Researcher: The surface this nanobody covers is made of helices and an adjoining loop, with a mix of aromatic, aliphatic and acidic side chains. It belongs to an adaptor protein ClpS core domain-containing protein from the Bacteroidota/Chlorobiota group.

The target sequence is: MEEVKTFSGSGTGQDVERKLILFNSNHFWEEVITQLQKATGFDLVHCEQIAIIAHTKGKAVVKSGDMEDLMKIESILKEINLVTKIE

The starting nanobody is: QGQLVESGGGLVQPGGSLRLSCADAGSSIRLSPMAWYRQAPGKERELVARIFGGGITEYADFVKGRFTISRDNAKSTLYLQMNSLKPEDTAMYYCAREIRRGSDIEDYWGQGTRVTVSA

Here is the predicted structure of the unmutated complex.
């Protein structure tokens, strides 16, 4: 009853939207921006905005989405030891 | 190792204009931001304006719309258009290529060009 009643509303496509956070670091600007492009596929201006916000505010949201998508992006960012968190 | 060469400084009256130029012999500036800094006698060097490879710009609060940073990638040249100059803008102006995010100690600096604004 309770399990069946919630199945259609709870079982698929309803994961809480998460946020992938990038923190500031002492990396070269070029390598951060390039790695963001590689990980996200976002255009140059978008990746620069993320890097600037992380630099000026200490952290920036890279992307919101489901956990599986964000984990793929995070794994690419960590190839050069960028500091990230999924919230 | 590119060299940065500033020019265009000089003596102007208050309210006047100058256009500073910075030639960058290095070719690897596309994604690194470039900036203008200034230093008045007895004061610390301070940011004036910064421009990123994608065209995003940042200005110090004291600029208040009077200065415009721009770059011509084909000529590898950075510009600072300075309008409505005030005596407090008197300083040595330096061009910089900012390579590392957390520290400017590894940045490349030019020799500077002097701007004097006298009543």
């Amino acid at each position: 009853m309770e399990e069946v009643k919630t199945f259609s509303g709870s079982g698929t496509g309803q994961d809480v939207e998460r946020k992938l956070i990038l923190f500031n670091s002492n990396h070269f600007w070029e390598e951060v921006i390039t790695q963001l492009q590689k990980a996200t596929g976002f255009d140059l201006v978008h990746c620069e905005q993320i890097a600037i916000i992380a630099h000026t505010k200490g952290k920036a949201v890279v992307k919101s989405g489901d956990m599986e998508d964000l984990m793929k992006i995070e794994s690419i960012l960590k190839e050069i030891n960028l500091v990230t968190k999924i919230e | 190792q590119g060299q940065l060469v500033e020019s265009g400084g000089g003596l102007v009256q208050p309210g006047g204009s100058l256009r500073l130029s910075c030639a960058d012999a290095g070719s690897s500036i596309r994604l690194s931001p470039m900036a203008w800094y200034r230093q008045a006698p007895g004061k610390e060097r301070e940011l004036v304006a910064r421009i990123f490879g994608g065209g995003i710009t940042e200005y110090a609060d004291f600029v208040k719309g009077r200065f415009t940073i721009s770059r011509d990638n084909a000529k590898s040249t950075l510009y600072l258009q300075m309008n409505s100059l005030k005596p407090e803008d008197t300083a040595m102006y330096y061009c910089a290529r900012e390579i590392r995010r957390g520290s400017d100690i590894e940045d490349y600096w030019g020799q500077g060009t002097r701007v004097t604004v006298s009543a």

Modeller: All the structures and outcomes here come from computation, and none from experiment. Numbering runs sequentially along each chain, not by an antibody scheme. Mutations are always in the binder, and each variant is built on and compared with the incumbent, the best design so far.

Researcher: In CDR2, the backbone of Gly53 hydrogen-bonds to target Glu48. Is Gly53Arg likely to make the binder stickier?

Modeller: No, it is predicted to be less sticky, so the starting design stays. The variant has no reliable placement on the target, which leaves the cause open.

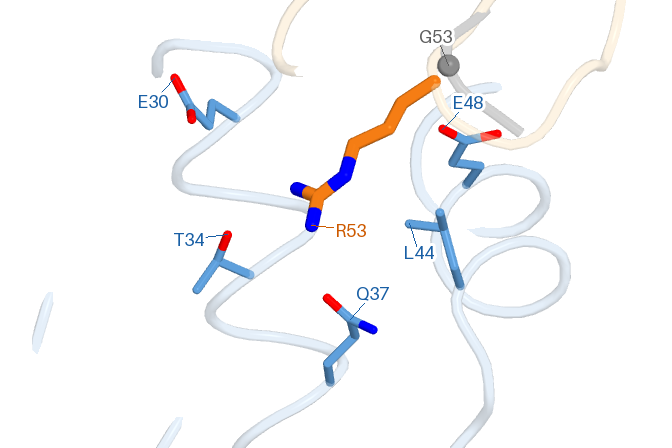
Gly53Arg is shown with the old residue in gray, the new one in orange, and target residues including Glu30, Leu44 and Glu48 in blue. Only one of the repeated predictions is pictured each time, with dashes for its possible hydrogen bonds; only those that persist from model to model count as bonds in the text.

Researcher: Ile99 in CDR3 rests against target Phe28 and bonds backbone to backbone with target Trp29. Could Ile99Glu cost the binder some grip?

Modeller: No, the modelled grip stays about as before, and the mutation is not kept. Glutamate preserves those contacts, suggesting that they do not require isoleucine.

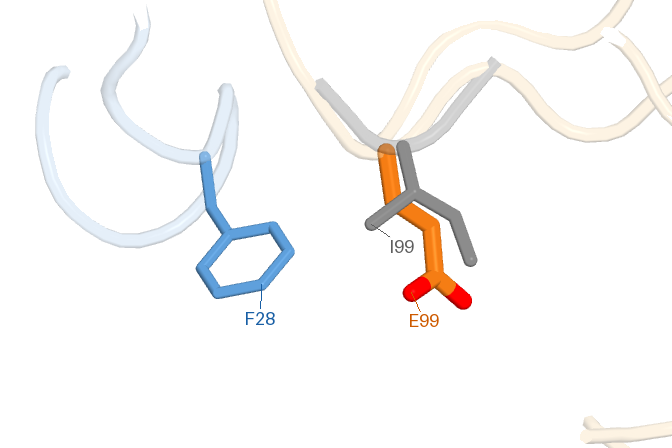
Ile99Glu is shown beside target Phe28.

Researcher: Gly54 in CDR2 also hydrogen-bonds to target Glu48 through its backbone. What happens to binding in the Gly54Val variant?

Modeller: It is expected to stay put, and glycine remains. The variant's pose is uncertain, so I cannot say how valine is accommodated.

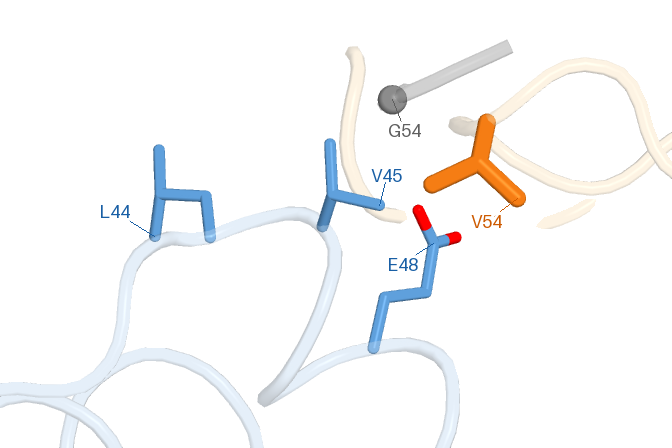
Gly54Val is shown with target Leu44, Val45 and Glu48.

Researcher: Arg101 in CDR3 hydrogen-bonds with target Asn24, His27, Ala51 and His55, and lies against His27, Phe28, Trp29 and Val32. Is Arg101Lys likely to make the binder stickier?

Modeller: No, predicted binding is essentially unchanged, and arginine stays. Lysine keeps the bonds to target Asn24, His27 and Ala51 and the packing with Trp29 and Val32. Another long, positive side chain apparently does much the same job.

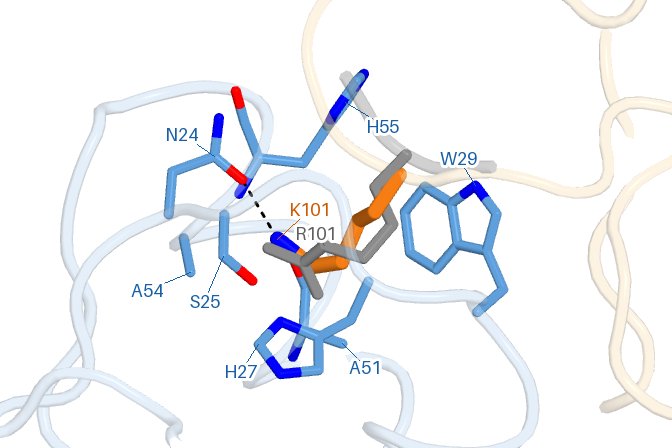
Arg101Lys is shown among target residues including Asn24, His27, Trp29 and Ala51.

Researcher: Asp107 in CDR3 makes no lasting contact with the target. Could Asp107Pro cost some grip?

Modeller: No, the computed grip tightens greatly, and this becomes the incumbent. Proline makes no lasting contact either, but its neighbours rearrange. Binder Arg100 leaves target Asn26 and Phe28, settles against target Trp29 and takes over the backbone bond from binder Ile99. The backbone of binder Leu31 also gains a bond to that tryptophan. Proline restricts the backbone, so it may favor a better-fitting loop shape, though removing a negative charge could matter too.

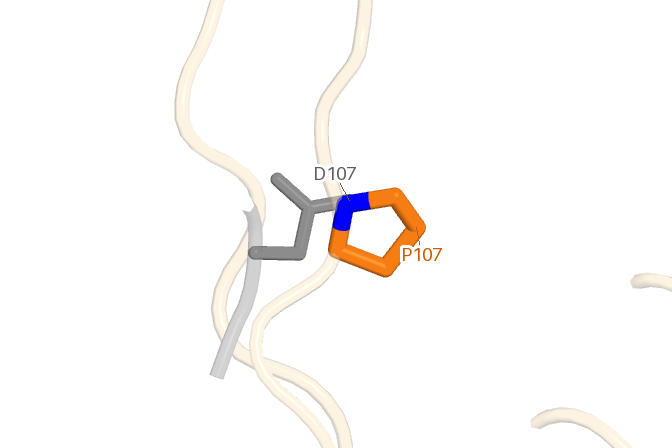
Asp107Pro is shown with the old binder laid onto the new pose and no target residue near enough to draw.

Researcher: In this incumbent, Gly53 still has its backbone bond to target Glu48. What happens to binding with Gly53Arg here?

Modeller: It is predicted to fall steeply, and the variant is set aside. No dependable pose emerges to explain why.

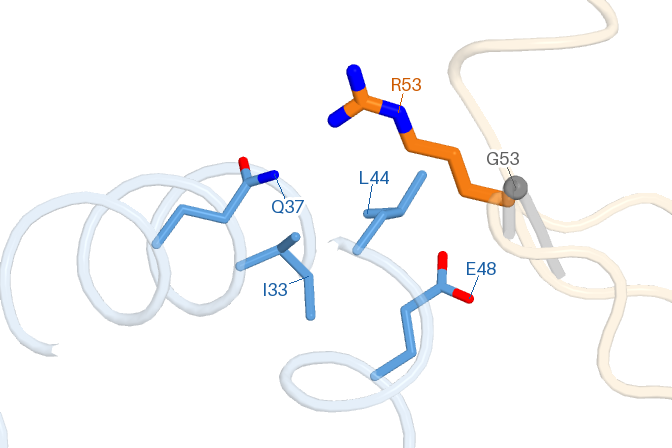
Gly53Arg is laid onto the earlier design's pose, with target Ile33, Gln37, Leu44 and Glu48.

Researcher: Ile56 in CDR2 nestles against target Val45, Glu48, Gln49 and Ile52. Is Ile56Leu likely to make the binder stickier?

Modeller: No, it is modelled as less sticky, so isoleucine stays. Of those partners, leucine keeps only Gln49. Binder Phe52 gains contact with target Glu48, and binder Ser103 bonds to the backbone of target His55, without making up the loss. Isoleucine branches closer to the backbone, which probably suits this helical face better.

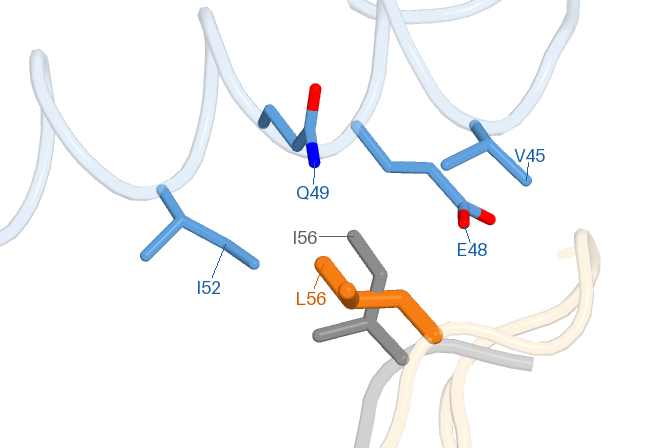
Ile56Leu is shown with target Val45, Glu48, Gln49 and Ile52.

Researcher: Arg100 in CDR3 now lies against target Trp29, their backbones hydrogen-bonded. Could Arg100Trp cost some grip?

Modeller: No, the predicted grip tightens, giving a new incumbent. Tryptophan keeps those interactions and also reaches target His55, while binder Arg101 gains a hydrogen bond to target Asn26. A broad aromatic ring plausibly fits well against the target's tryptophan and histidine rings.

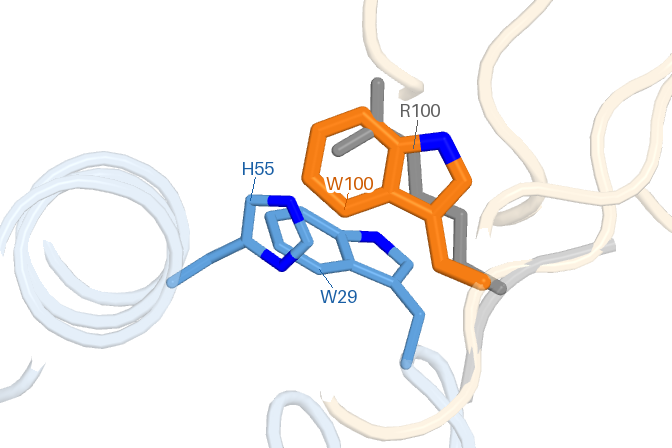
Arg100Trp is shown with target Trp29 and His55.

Researcher: The binder's Ile29, in CDR1, only grazes target Glu30. What happens to binding in the Ile29Met variant?

Modeller: Computed binding stays about level, and the incumbent stands. Methionine finds no persistent partner, so exchanging hydrophobic side chains at this edge seems to matter little.

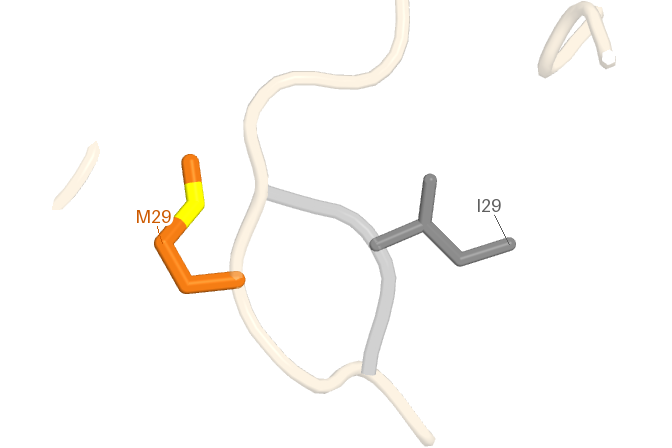
Ile29Met is shown with the old binder laid onto the new pose and no target residue within drawing range.

Researcher: In CDR2, Phe52 sits against target Trp29 and Ile52, and Glu58 brushes that isoleucine. Binder Arg101 bonds to target Asn26 and lies against it and Phe28. Are Phe52Lys, Glu58Leu and Arg101Met together likely to make the binder stickier?

Modeller: No, the prediction is far less sticky, and none is kept. There is no trustworthy pose. Putting a charge against a hydrophobic patch could hurt, as could losing arginine's polar tip, but this variant cannot separate the effects.

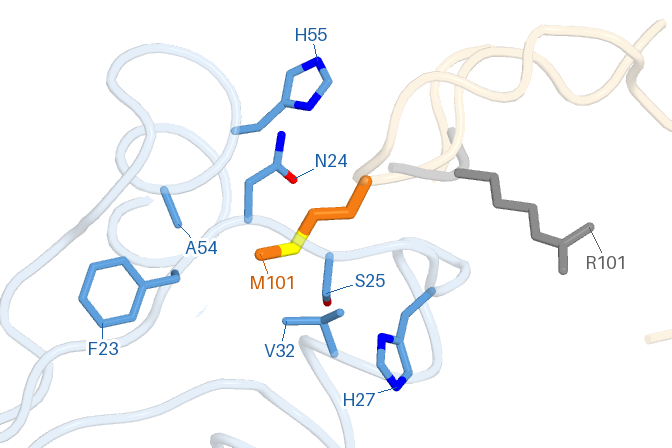
Arg101Met is shown with target residues including Asn24, His27, Val32 and His55.

Researcher: Binder Ile29 skims target Glu30, binder Gly53 bonds to target Glu48, and Glu106 in CDR3 has no regular partner. Could combining Ile29Ser, Gly53Arg and Glu106Asn cost some grip?

Modeller: No, the modelled grip tightens, and all three enter the incumbent. Ser29 hydrogen-bonds to target Glu30. Arg53 keeps the backbone bond to target Glu48 and leans on target Leu44, which binder Leu31 releases. Asn106 has no stable contact. Serine's hydroxyl suits a carboxylate, and a more positive binder may suit this acidic surface. No single mutation earns the credit, especially as Gly53Arg alone fares worse in earlier backgrounds.

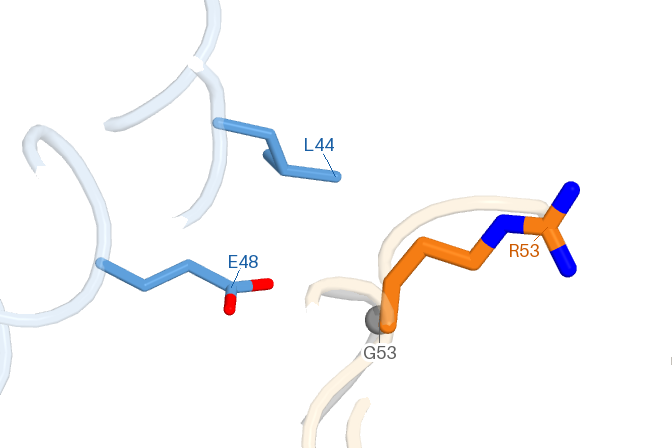
Gly53Arg is shown with target Leu44 and Glu48.

Researcher: Ser32 in CDR1 hydrogen-bonds to target Glu30. In CDR3, Arg101 bonds to target Asn26 and lies along Asn26, His27 and Phe28, while the Gly102 backbone bonds to target His27 and His55. What happens to binding with Ser32Asn, Arg101Val and Gly102His?

Modeller: It is expected to drop sharply, so the incumbent stays. Asn32 only brushes target Trp29 and Glu30, Val101 keeps just target Phe28, and His102 instead touches and bonds to target Ser25. Binder Leu31 loses target Ile33, and binder Ile105 loses target His55. Disrupted hydrogen bonding in both loops is a plausible cause, though the blame cannot be apportioned.

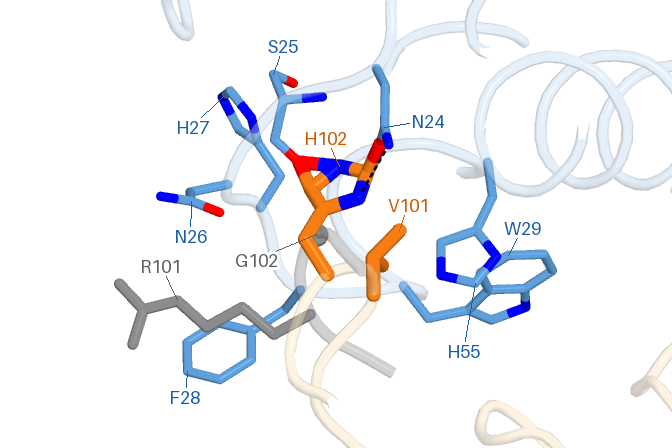
Gly102His and Arg101Val are shown with target Asn24 through Trp29 and His55.

Researcher: With Arg101 lying along that same target loop and bonded to its Asn26, is Arg101Met alone likely to make the binder stickier?

Modeller: No, it is predicted to be much less sticky, and arginine stays. Methionine tucks against target Trp29, Val32, Ala51, Ala54 and His55, with backbone bonds to His27 and His55. But binder Trp100 shifts to target Asn26 and Phe28, handing its backbone bond with target Trp29 back to binder Ile99. Binder Leu31 and Ser32 lose their hydrogen bonds too. The hydrophobic side chain seems to draw CDR3 into a less favorable arrangement, despite its own extensive packing.

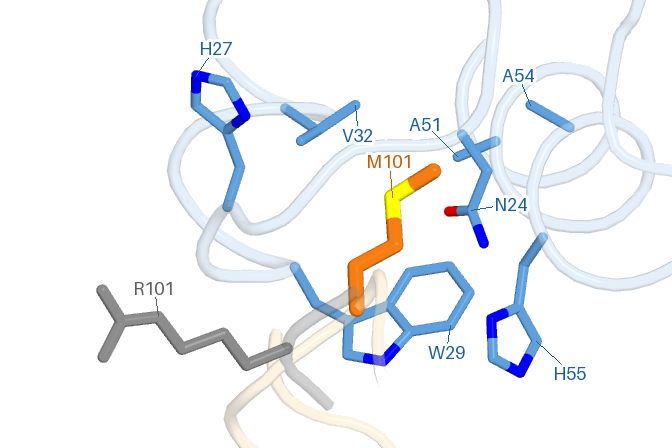
Arg101Met is shown with target residues including Trp29, Val32, Ala51 and His55.

Researcher: Leu31 in CDR1 touches target Glu30 and Ile33, and its backbone bonds to target Trp29. Binder Gly54 bonds to target Glu48, and binder Arg101 holds the target loop. Could Leu31Tyr, Gly54Lys and Arg101Gln together cost some grip?

Modeller: Yes, the computed grip loosens greatly, and all are dropped. Every CDR changes at once, and without a credible pose the cause is unresolved.

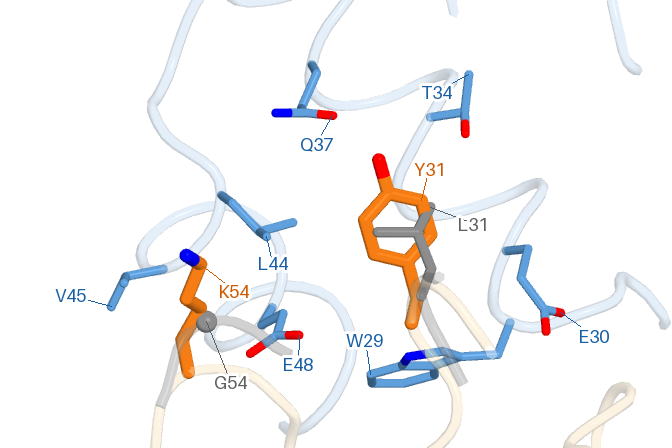
Leu31Tyr and Gly54Lys are shown with target residues including Trp29, Glu30, Leu44 and Glu48.

Researcher: Binder Ser29 bonds to target Glu30, binder Gly54 bonds to target Glu48, and Ser103 in CDR3 lightly meets target Asn24 and His55. What happens to binding with Ser29Ile, Gly54Arg and Ser103Met?

Modeller: Predicted binding goes down, so the incumbent holds. Arg54 keeps the backbone bond, forms salt bridges with target Glu30 and Glu48, and lies against Leu44, Val45 and Glu48. Binder Arg53 also pairs with target Glu30, binder Phe52 meets target Glu48, and Met103 remains marginal. However, binder Ile29 lacks serine's hydrogen bond, and binder Leu31 loses its hold on target Trp29, Glu30 and Ile33. The new salt bridges apparently cannot repay what CDR1 gives up.

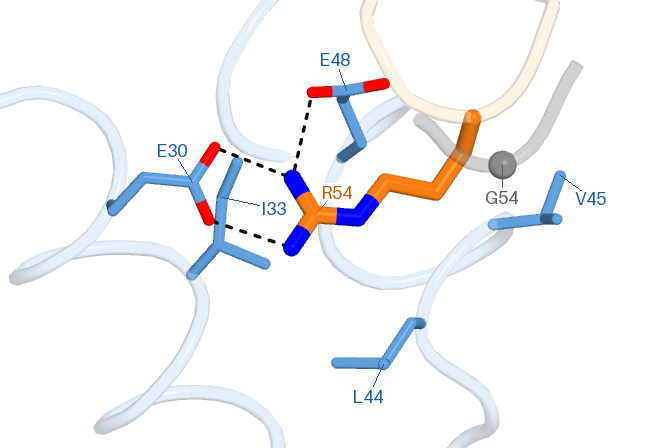
Gly54Arg is shown with target Glu30, Ile33, Leu44, Val45 and Glu48.

Researcher: Binder Phe52 rests against target Trp29 and Ile52. Is Phe52Leu likely to make the binder stickier?

Modeller: No, it is modelled as far less sticky, and phenylalanine stays. Leucine touches target Trp29 and Glu48 but loses Ile52, which binder Trp100 now contacts. Binder Ile56 loses target Val45 and Ile52, and binder Ile105 loses target His55. The larger, flat ring probably supports the packing around it.

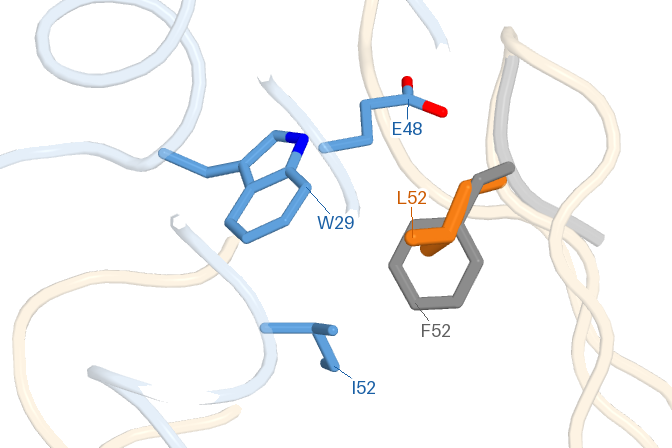
Phe52Leu is shown with target Trp29, Glu48 and Ile52.

Researcher: Pro33 in CDR1 touches target Trp29. In CDR3, Trp100 bonds to that residue's backbone and lies against it and target His55, which binder Ile105 also touches. Could Pro33Ala, Trp100Arg and Ile105Val cost some grip?

Modeller: Yes, the grip is predicted to loosen severely, and the variant is rejected. Its pose is unsettled, so thinner packing around those target rings is only a guess, although it agrees with the earlier preference for Trp100 over arginine.

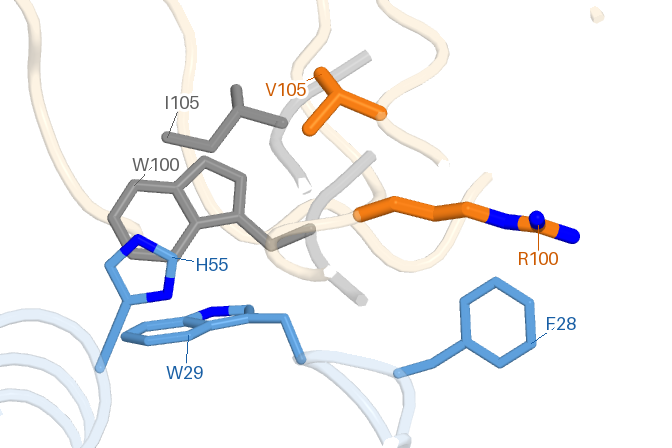
Trp100Arg and Ile105Val are laid onto the earlier design's pose, with target Phe28, Trp29 and His55.

Researcher: Which design comes out best overall?

Modeller: The one carrying Ile29Ser, Gly53Arg, Arg100Trp, Glu106Asn and Asp107Pro. It is predicted to bind far better than the start, with a confidently modelled interface.

Its sequence is: QGQLVESGGGLVQPGGSLRLSCADAGSSSRLSPMAWYRQAPGKERELVARIFRGGITEYADFVKGRFTISRDNAKSTLYLQMNSLKPEDTAMYYCAREIWRGSDINPYWGQGTRVTVSA

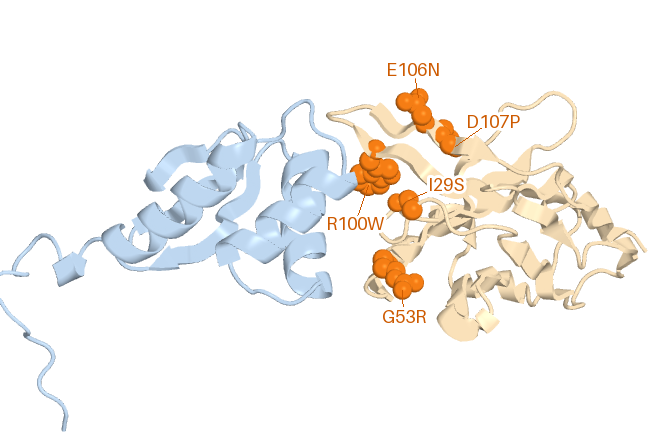
The whole final complex is shown with the target pale blue, the binder pale orange, and side chains that differ from the start as orange spheres.

Researcher: What does this target want from a binder?

Modeller: The predictions favor surrounding target Trp29 with rings, supplied by binder Pro33, Phe52 and Trp100, with backbone bonds from binder Leu31 and Trp100. They favor branched Ile56 against the helix bearing target Val45 and Ile52, and CDR2 backbone bonds to target Glu48. In the preferred design, the small hydroxyl side chains of binder Ser29 and Ser32 meet target Glu30. Its CDR3 places long, positive Arg101 and compact Gly102 along the target loop and hydrophobic Ile105 against target His55, with Pro107 apparently shaping the fit from outside the interface.

They argue against leucine at binder positions 52 and 56, methionine at 101, and treating Arg53 as helpful in isolation. They also disfavor gaining packing or salt bridges at the expense of the hydrogen bonds to target Trp29 and Glu30.